Researcher: The target is zinc finger protein 40 from Cacopsylla melanoneura, possibly just one domain: MLILFSERINYTCVHCNALATNDIESVISHCKTCVRMPRENPYRSKFVCNQCTYATYTGALIKSHIFQHYGIKPFHCDVCKQDFTLKCNLNKHLREKHNFQTS

The starting minibinder is: PSKEEAFQYFKEQVEEIMQQEEESYPSQMEQAMDIMQDILDQFGLEFDFEEINVESDDAFDQLIERLEQVLNQ

Backbone model:
């Protein structure tokens, strides 16, 4: 199974029931534009999750959240093989758990 | 509070957020954006957070720089 995973995932929207795609960028665009999503604040709710009511400011942040729903963790620690949905979380983990600057 | 005071407050808050060792909810970046948005609202200013590369190692520095720029317009 490959990278193959991401090509096989069928992303759907629980709010409108009209989304069916395997393209994460299409999902992110839908998270910004779906009229059925609850958007309480034009800034904080600019992107709403296709699978729940979580909302955030940017496409990158909503992407990380969506990956959690589908079990996708693209950033891998080379030391302990733990996986992360955001690069910044991997970098924090490397610094804090592996003391990246000292050994 | 003045724009300068709000900017210094933002920098202090970002430093405190960056010292968190655990995954907070909302995330550290979202916490910083929430504070920045409150400051923007206070002064009637706008900023598009999509301009920030949130996956970069200097994303917080980008927020600080952009808030300073917007406050000085």

Where do they meet?

Modeller: The binder's second helix lies against target R44, Y54, T56, Y57 and L61, while its loops reach target residues including F47, T58, G59 and K92. All structures and binding effects here come from computed models of the interface, not from measurements.

Researcher: Would you keep or drop the binder mutant with E23F, D34E and E50S?

Modeller: Drop it; predicted binding suffers greatly. In the starting binder, helical D34 forms a salt bridge with target R44 and a hydrogen bond with Y57. Loop residue E50 rests against target F47 and T58 and bonds to the G59 backbone, while binder E23 has no stable partner. The mutant cannot be placed reliably, so the responsible replacement is unclear.

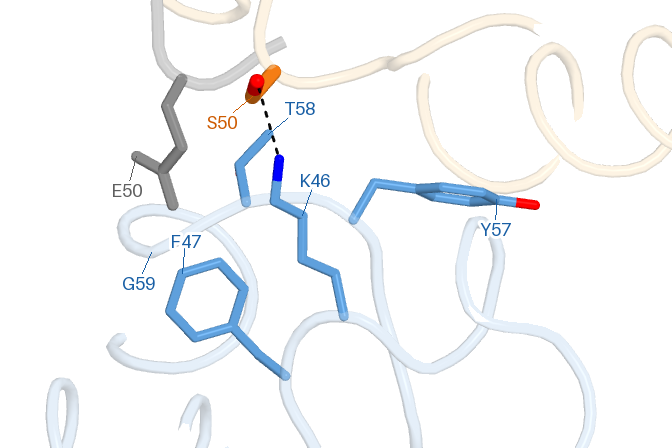
Binder E50S near target F47, T58 and G59, with the old side chain gray, the new one orange and target residues blue. Each close-up shows one of several predicted models, with close polar atoms joined by dashes; only those that persist from model to model count as bonds in the text.

Researcher: Where does E21D with E30M and I64V land relative to the starting design?

Modeller: Above it in predicted binding, so it becomes the current lead. On helix 2, E30 gives up a salt bridge to target R44 and hydrogen bonds to Y54 and T56, and methionine settles against T56 and Y57. Binder positions 21, in a loop, and 64, in helix 3, make no lasting contact in this comparison. A neutral residue may suit position 30, though these replacements aren't tested separately.

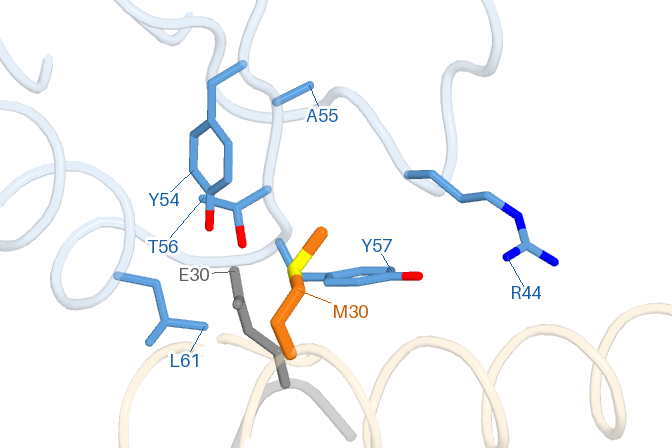
Binder E30M beside target R44, Y54, T56 and Y57.

Researcher: Explain what S24D does to binding.

Modeller: It enhances predicted binding and is carried forward. The loop serine has no regular partner, and aspartate only grazes target N89. Elsewhere, binder Q28 gains a hydrogen bond to target K92, binder P26 and V54 gain packing, and binder E22 leaves target K92 and the like-charged E96. The benefit may therefore be indirect.

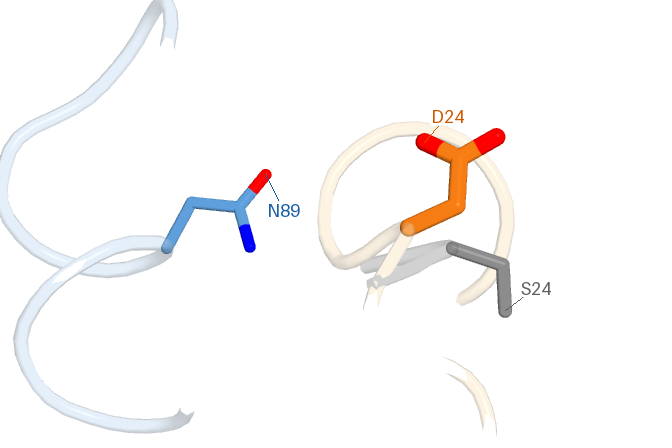
Binder S24D near target N89.

Researcher: Would you keep the mutant with D21Q, P26D and M30Q?

Modeller: Keep it as the current lead; modelled binding improves. On helix 2, P26 simply rests against target S64, whereas aspartate hydrogen-bonds to S64 and N89. Binder Q30 retains packing against target Y57 and adds a hydrogen bond to T56. Together, these bonds plausibly outweigh losing the salt bridge that binder D21 has by now formed with target K97.

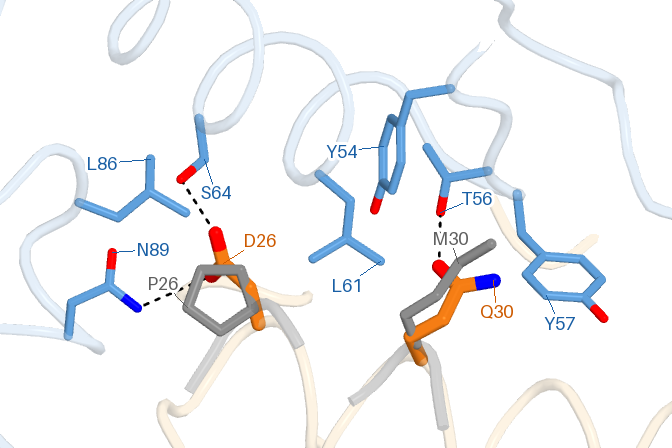
Binder P26D and M30Q with target T56, Y57, S64 and N89.

Researcher: Where does D24E with Y25H land against the current lead?

Modeller: Above it, by prediction, and both replacements stay. The longer E24 reaches target N89, packing and hydrogen-bonding where aspartate has no firm hold. At the start of helix 2, Y25 lies against target C88, N89 and K92; histidine keeps the C88 contact and adds a backbone hydrogen bond to N89. Binder D26 gains one too, suggesting that the pair helps by building a network around target N89.

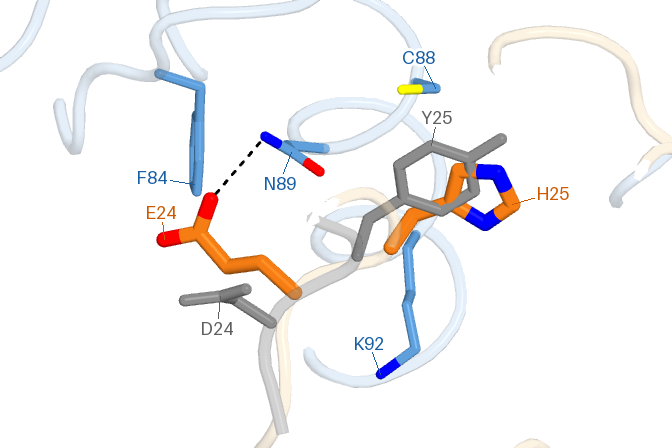
Binder Y25H and D24E with target F84, C88, N89 and K92.

Researcher: What does E22S do to binding?

Modeller: It leaves predicted binding about the same, so the lead keeps E22. This loop glutamate only brushes target K97, and serine finds no partner, so there seems little to lose.

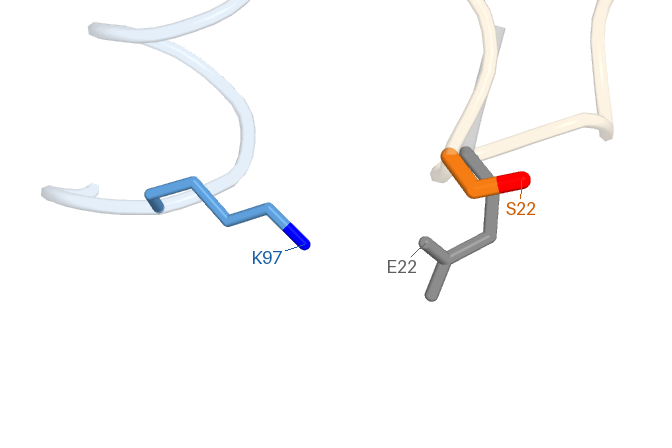
Binder E22S near target K97.

Researcher: Keep or drop Q21P with E24S and Q30D?

Modeller: Drop it; computed binding suffers badly. Binder S24 loses the hydrogen bond to target N89, and binder D30 still bonds to target Y54 and T56 but no longer lies against Y57. Proline replaces a marginal contact and may distort the loop, since neighbouring Q20 loses its backbone bond to target K92. Any of these could contribute.

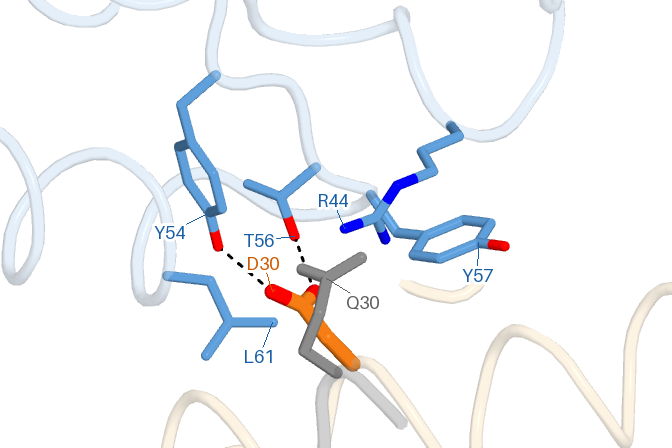
Binder Q30D beside target Y54, T56 and Y57.

Researcher: Where does Q30M alone land?

Modeller: Below the current lead in predicted binding, so glutamine stays. Methionine touches target R44, T56, Y57 and L61, but cannot reproduce glutamine's hydrogen bonds to Y54 and T56. Binder E24 also loses target N89. This single replacement suggests that a neutral amide serves these target hydroxyl groups better than extra hydrophobic packing does.

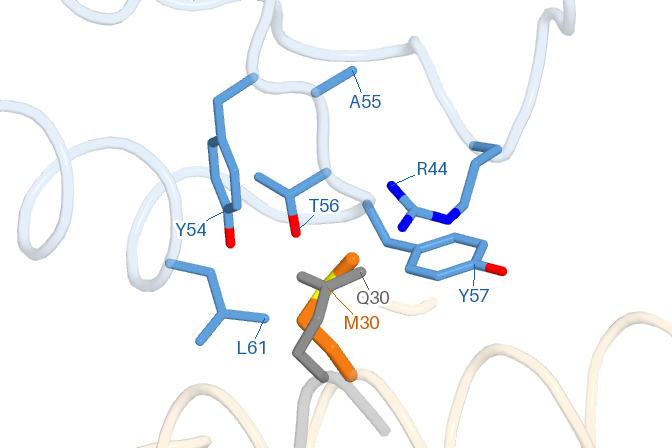
Binder Q30M among target R44, Y54, T56, Y57 and L61.

Researcher: Explain the effect of D26K with D57E.

Modeller: It severely impairs predicted binding and is discarded. Binder D26 bonds to target S64 and N89, while binder loop residue D57 only skims target S103. A long, positive lysine could disrupt the aspartate's network, but the mutant has no dependable modelled placement to confirm that.

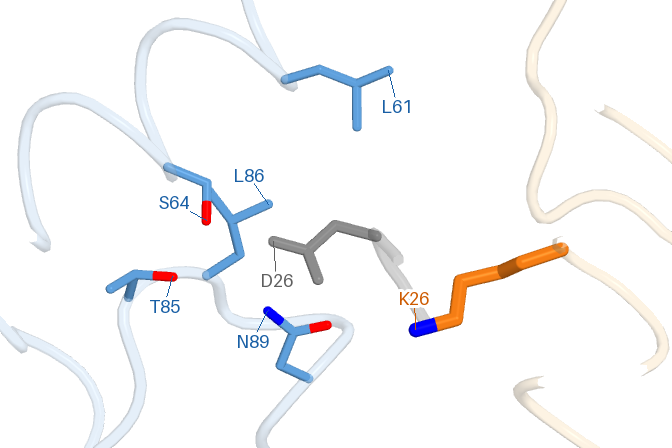
Binder D26K, laid onto the earlier design's pose, near target S64, L86 and N89.

Researcher: Would you keep E24V with D38E?

Modeller: Drop it; binding is expected to suffer greatly. The short, branched valine hardly reaches target N89 and cannot supply glutamate's hydrogen bond. On helix 2, D38E loses a salt bridge to target R44 despite keeping its charge. Two separate patches lose contacts, and their shares of the damage are unresolved.

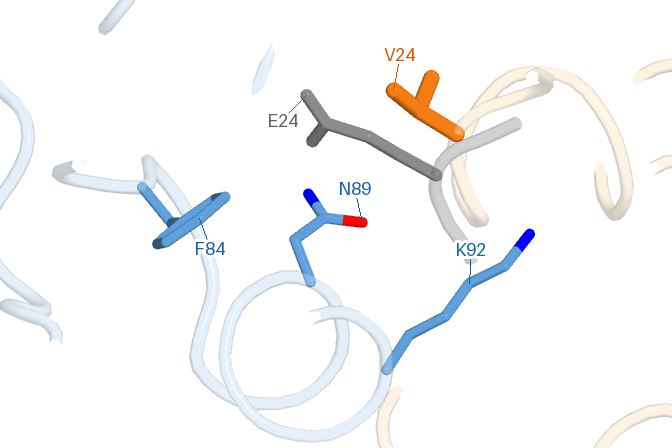
Binder E24V near target F84, N89 and K92.

Researcher: Where does D41F stand relative to the current lead?

Modeller: On par in the predictions, so D41 remains. Its salt bridge from helix 2 to target R44 disappears, and phenylalanine makes no persistent contact. Binder D34 picks up a bridge to that same arginine, which may compensate.

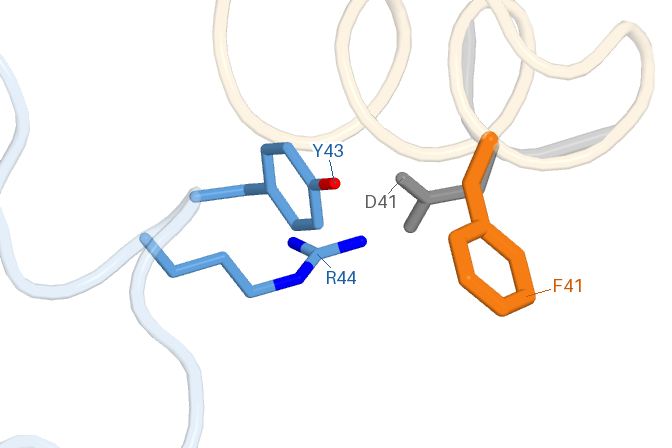
Binder D41F near target Y43 and R44.

Researcher: What do E22H, H25Y and D26E together do to binding?

Modeller: They sharply impair modelled binding, and the lead stands. Binder H22 now meets target N89, but binder Y25 loses histidine's backbone bond to it. The longer E26 bonds to target S64, Q68 and T85 instead of S64 and N89. Binder E24's bond to target N89 also goes, as do both backbone bonds to target K92. The new contacts apparently cannot replace that network.

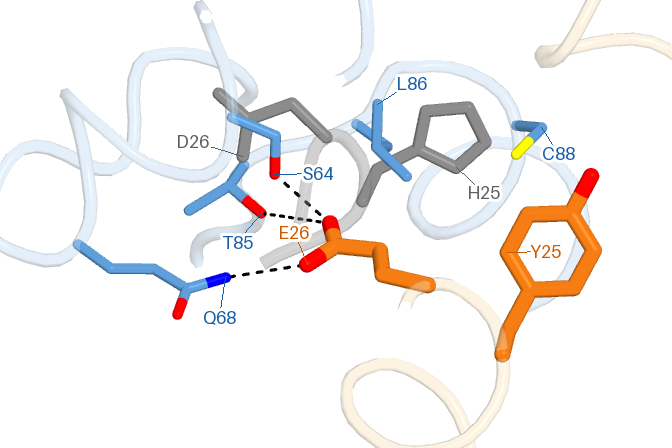
Binder D26E and H25Y, with the old binder laid onto the new pose, near target S64, Q68, T85 and C88.

Researcher: Keep or drop Q21R with H25D and E55M?

Modeller: Drop it; predicted binding falls steeply. In the later loop, E55 contacts target L86 and C88, while methionine lies against F75, L86 and K87. Binder D25 keeps the backbone bond to target N89 but loses the C88 packing, and binder E24 lets go of that asparagine. Arginine, replacing the loosely engaged Q21, sits near the positive target K97, so repulsion may add to those losses.

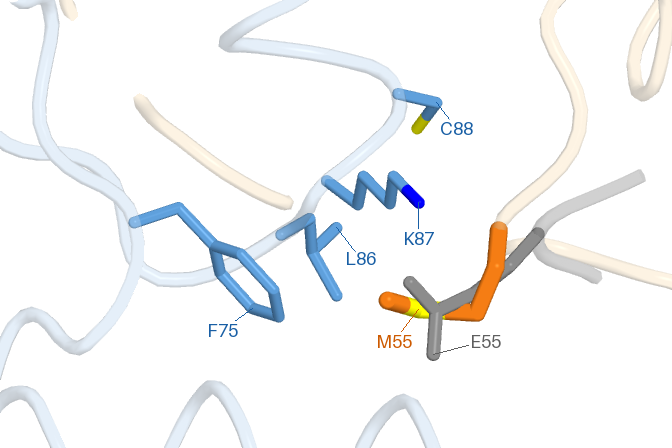
Binder E55M beside target F75, L86, K87 and C88.

Researcher: Where does the mutant with Q21H, M33L and E50K land?

Modeller: Far below the current lead in predicted binding, so it is set aside. In the lead, Q21 is peripheral, but M33 on helix 2 nestles against target Y57, T58 and L61, and binder E50 bonds to the target G59 backbone. Branched leucine might fit poorly, and lysine cannot accept a hydrogen bond as glutamate does. With the mutant's placement uncertain, both ideas remain guesses.

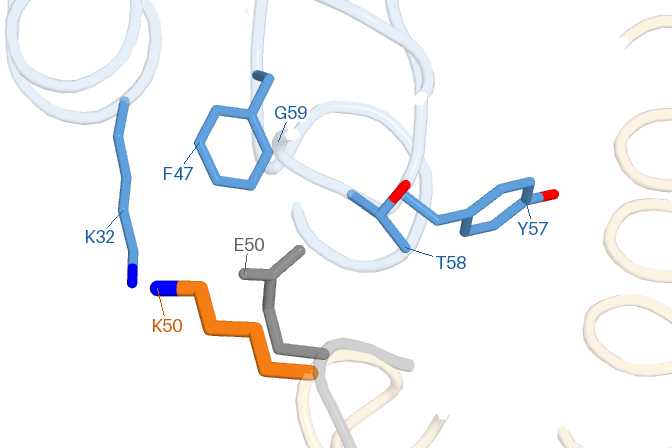
Binder E50K, laid onto the earlier design's pose, near target K32, F47, T58 and G59.

Researcher: Explain what D26R with D41Q does.

Modeller: It greatly impairs computed binding and isn't retained. Arginine bonds to target S64 and Q68 rather than S64 and N89, and the binder shifts, losing its backbone bonds to target K92. Binder Q41 also gives up the bridge to target R44. Since D41F loses that bridge without apparent cost, D26R is the likelier cause.

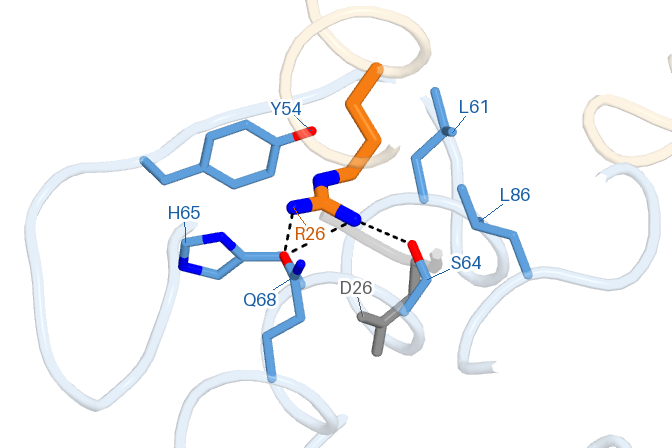
Binder D26R, with the old binder laid onto the new pose, near target L61, S64, H65 and Q68.

Researcher: Would you keep or drop E24L?

Modeller: Either way; predicted binding hardly shifts, and the lead keeps E24. Leucine loses the hydrogen bond to target N89 but still lies against it and also reaches F84. Hydrophobic contact with that ring may make up the difference.

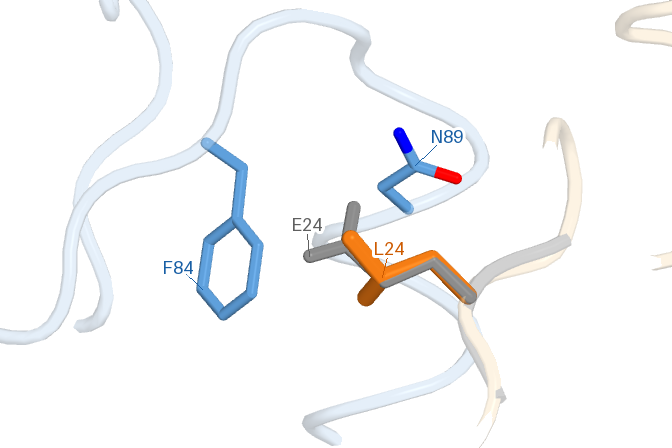
Binder E24L beside target F84 and N89.

Researcher: Which design is best overall?

Modeller: The one carrying E21Q, S24E, Y25H, P26D, E30Q and I64V, which is predicted to bind far better than the start, with a confidently modelled interface: PSKEEAFQYFKEQVEEIMQQQEEEHDSQMQQAMDIMQDILDQFGLEFDFEEINVESDDAFDQLVERLEQVLNQ

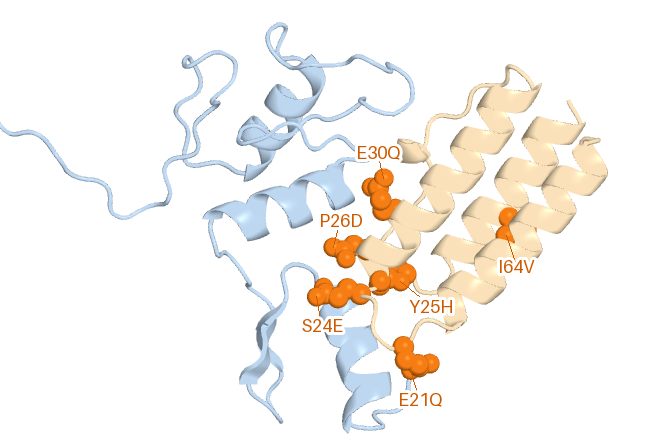
The whole final complex, with the target pale blue, the binder pale orange and side chains that differ from the start as orange spheres.

Researcher: What does this target want from a binder?

Modeller: The predictions favor a hydrogen-bond network around target S64, N89 and K92, supplied by binder E24, H25 and D26 and backbone bonds from Q20 and E23. Position 26 appears to suit a short aspartate: mutants with lysine, arginine or even glutamate there fare far worse, though each carries other replacements. Position 24 accepts glutamate or leucine, both long enough to lie against target N89.

Along helix 2, they favor glutamine over methionine at 30, where it bonds to target Y54 and T56 while touching Y57. The best design also covers target Y57 with binder M33, D34, Q37 and F49, and offers binder D38 and D41 to target R44. Its E50 holds the target G59 backbone, and its hydrophobic V54 meets target T58, A60 and L61.

Binder positions 22 and 41 each tolerate a single replacement. The predictions argue against trading the network around target N89 for scattered new contacts and, on the weaker evidence of combined replacements, against positive side chains at binder positions 21, 26 and 50.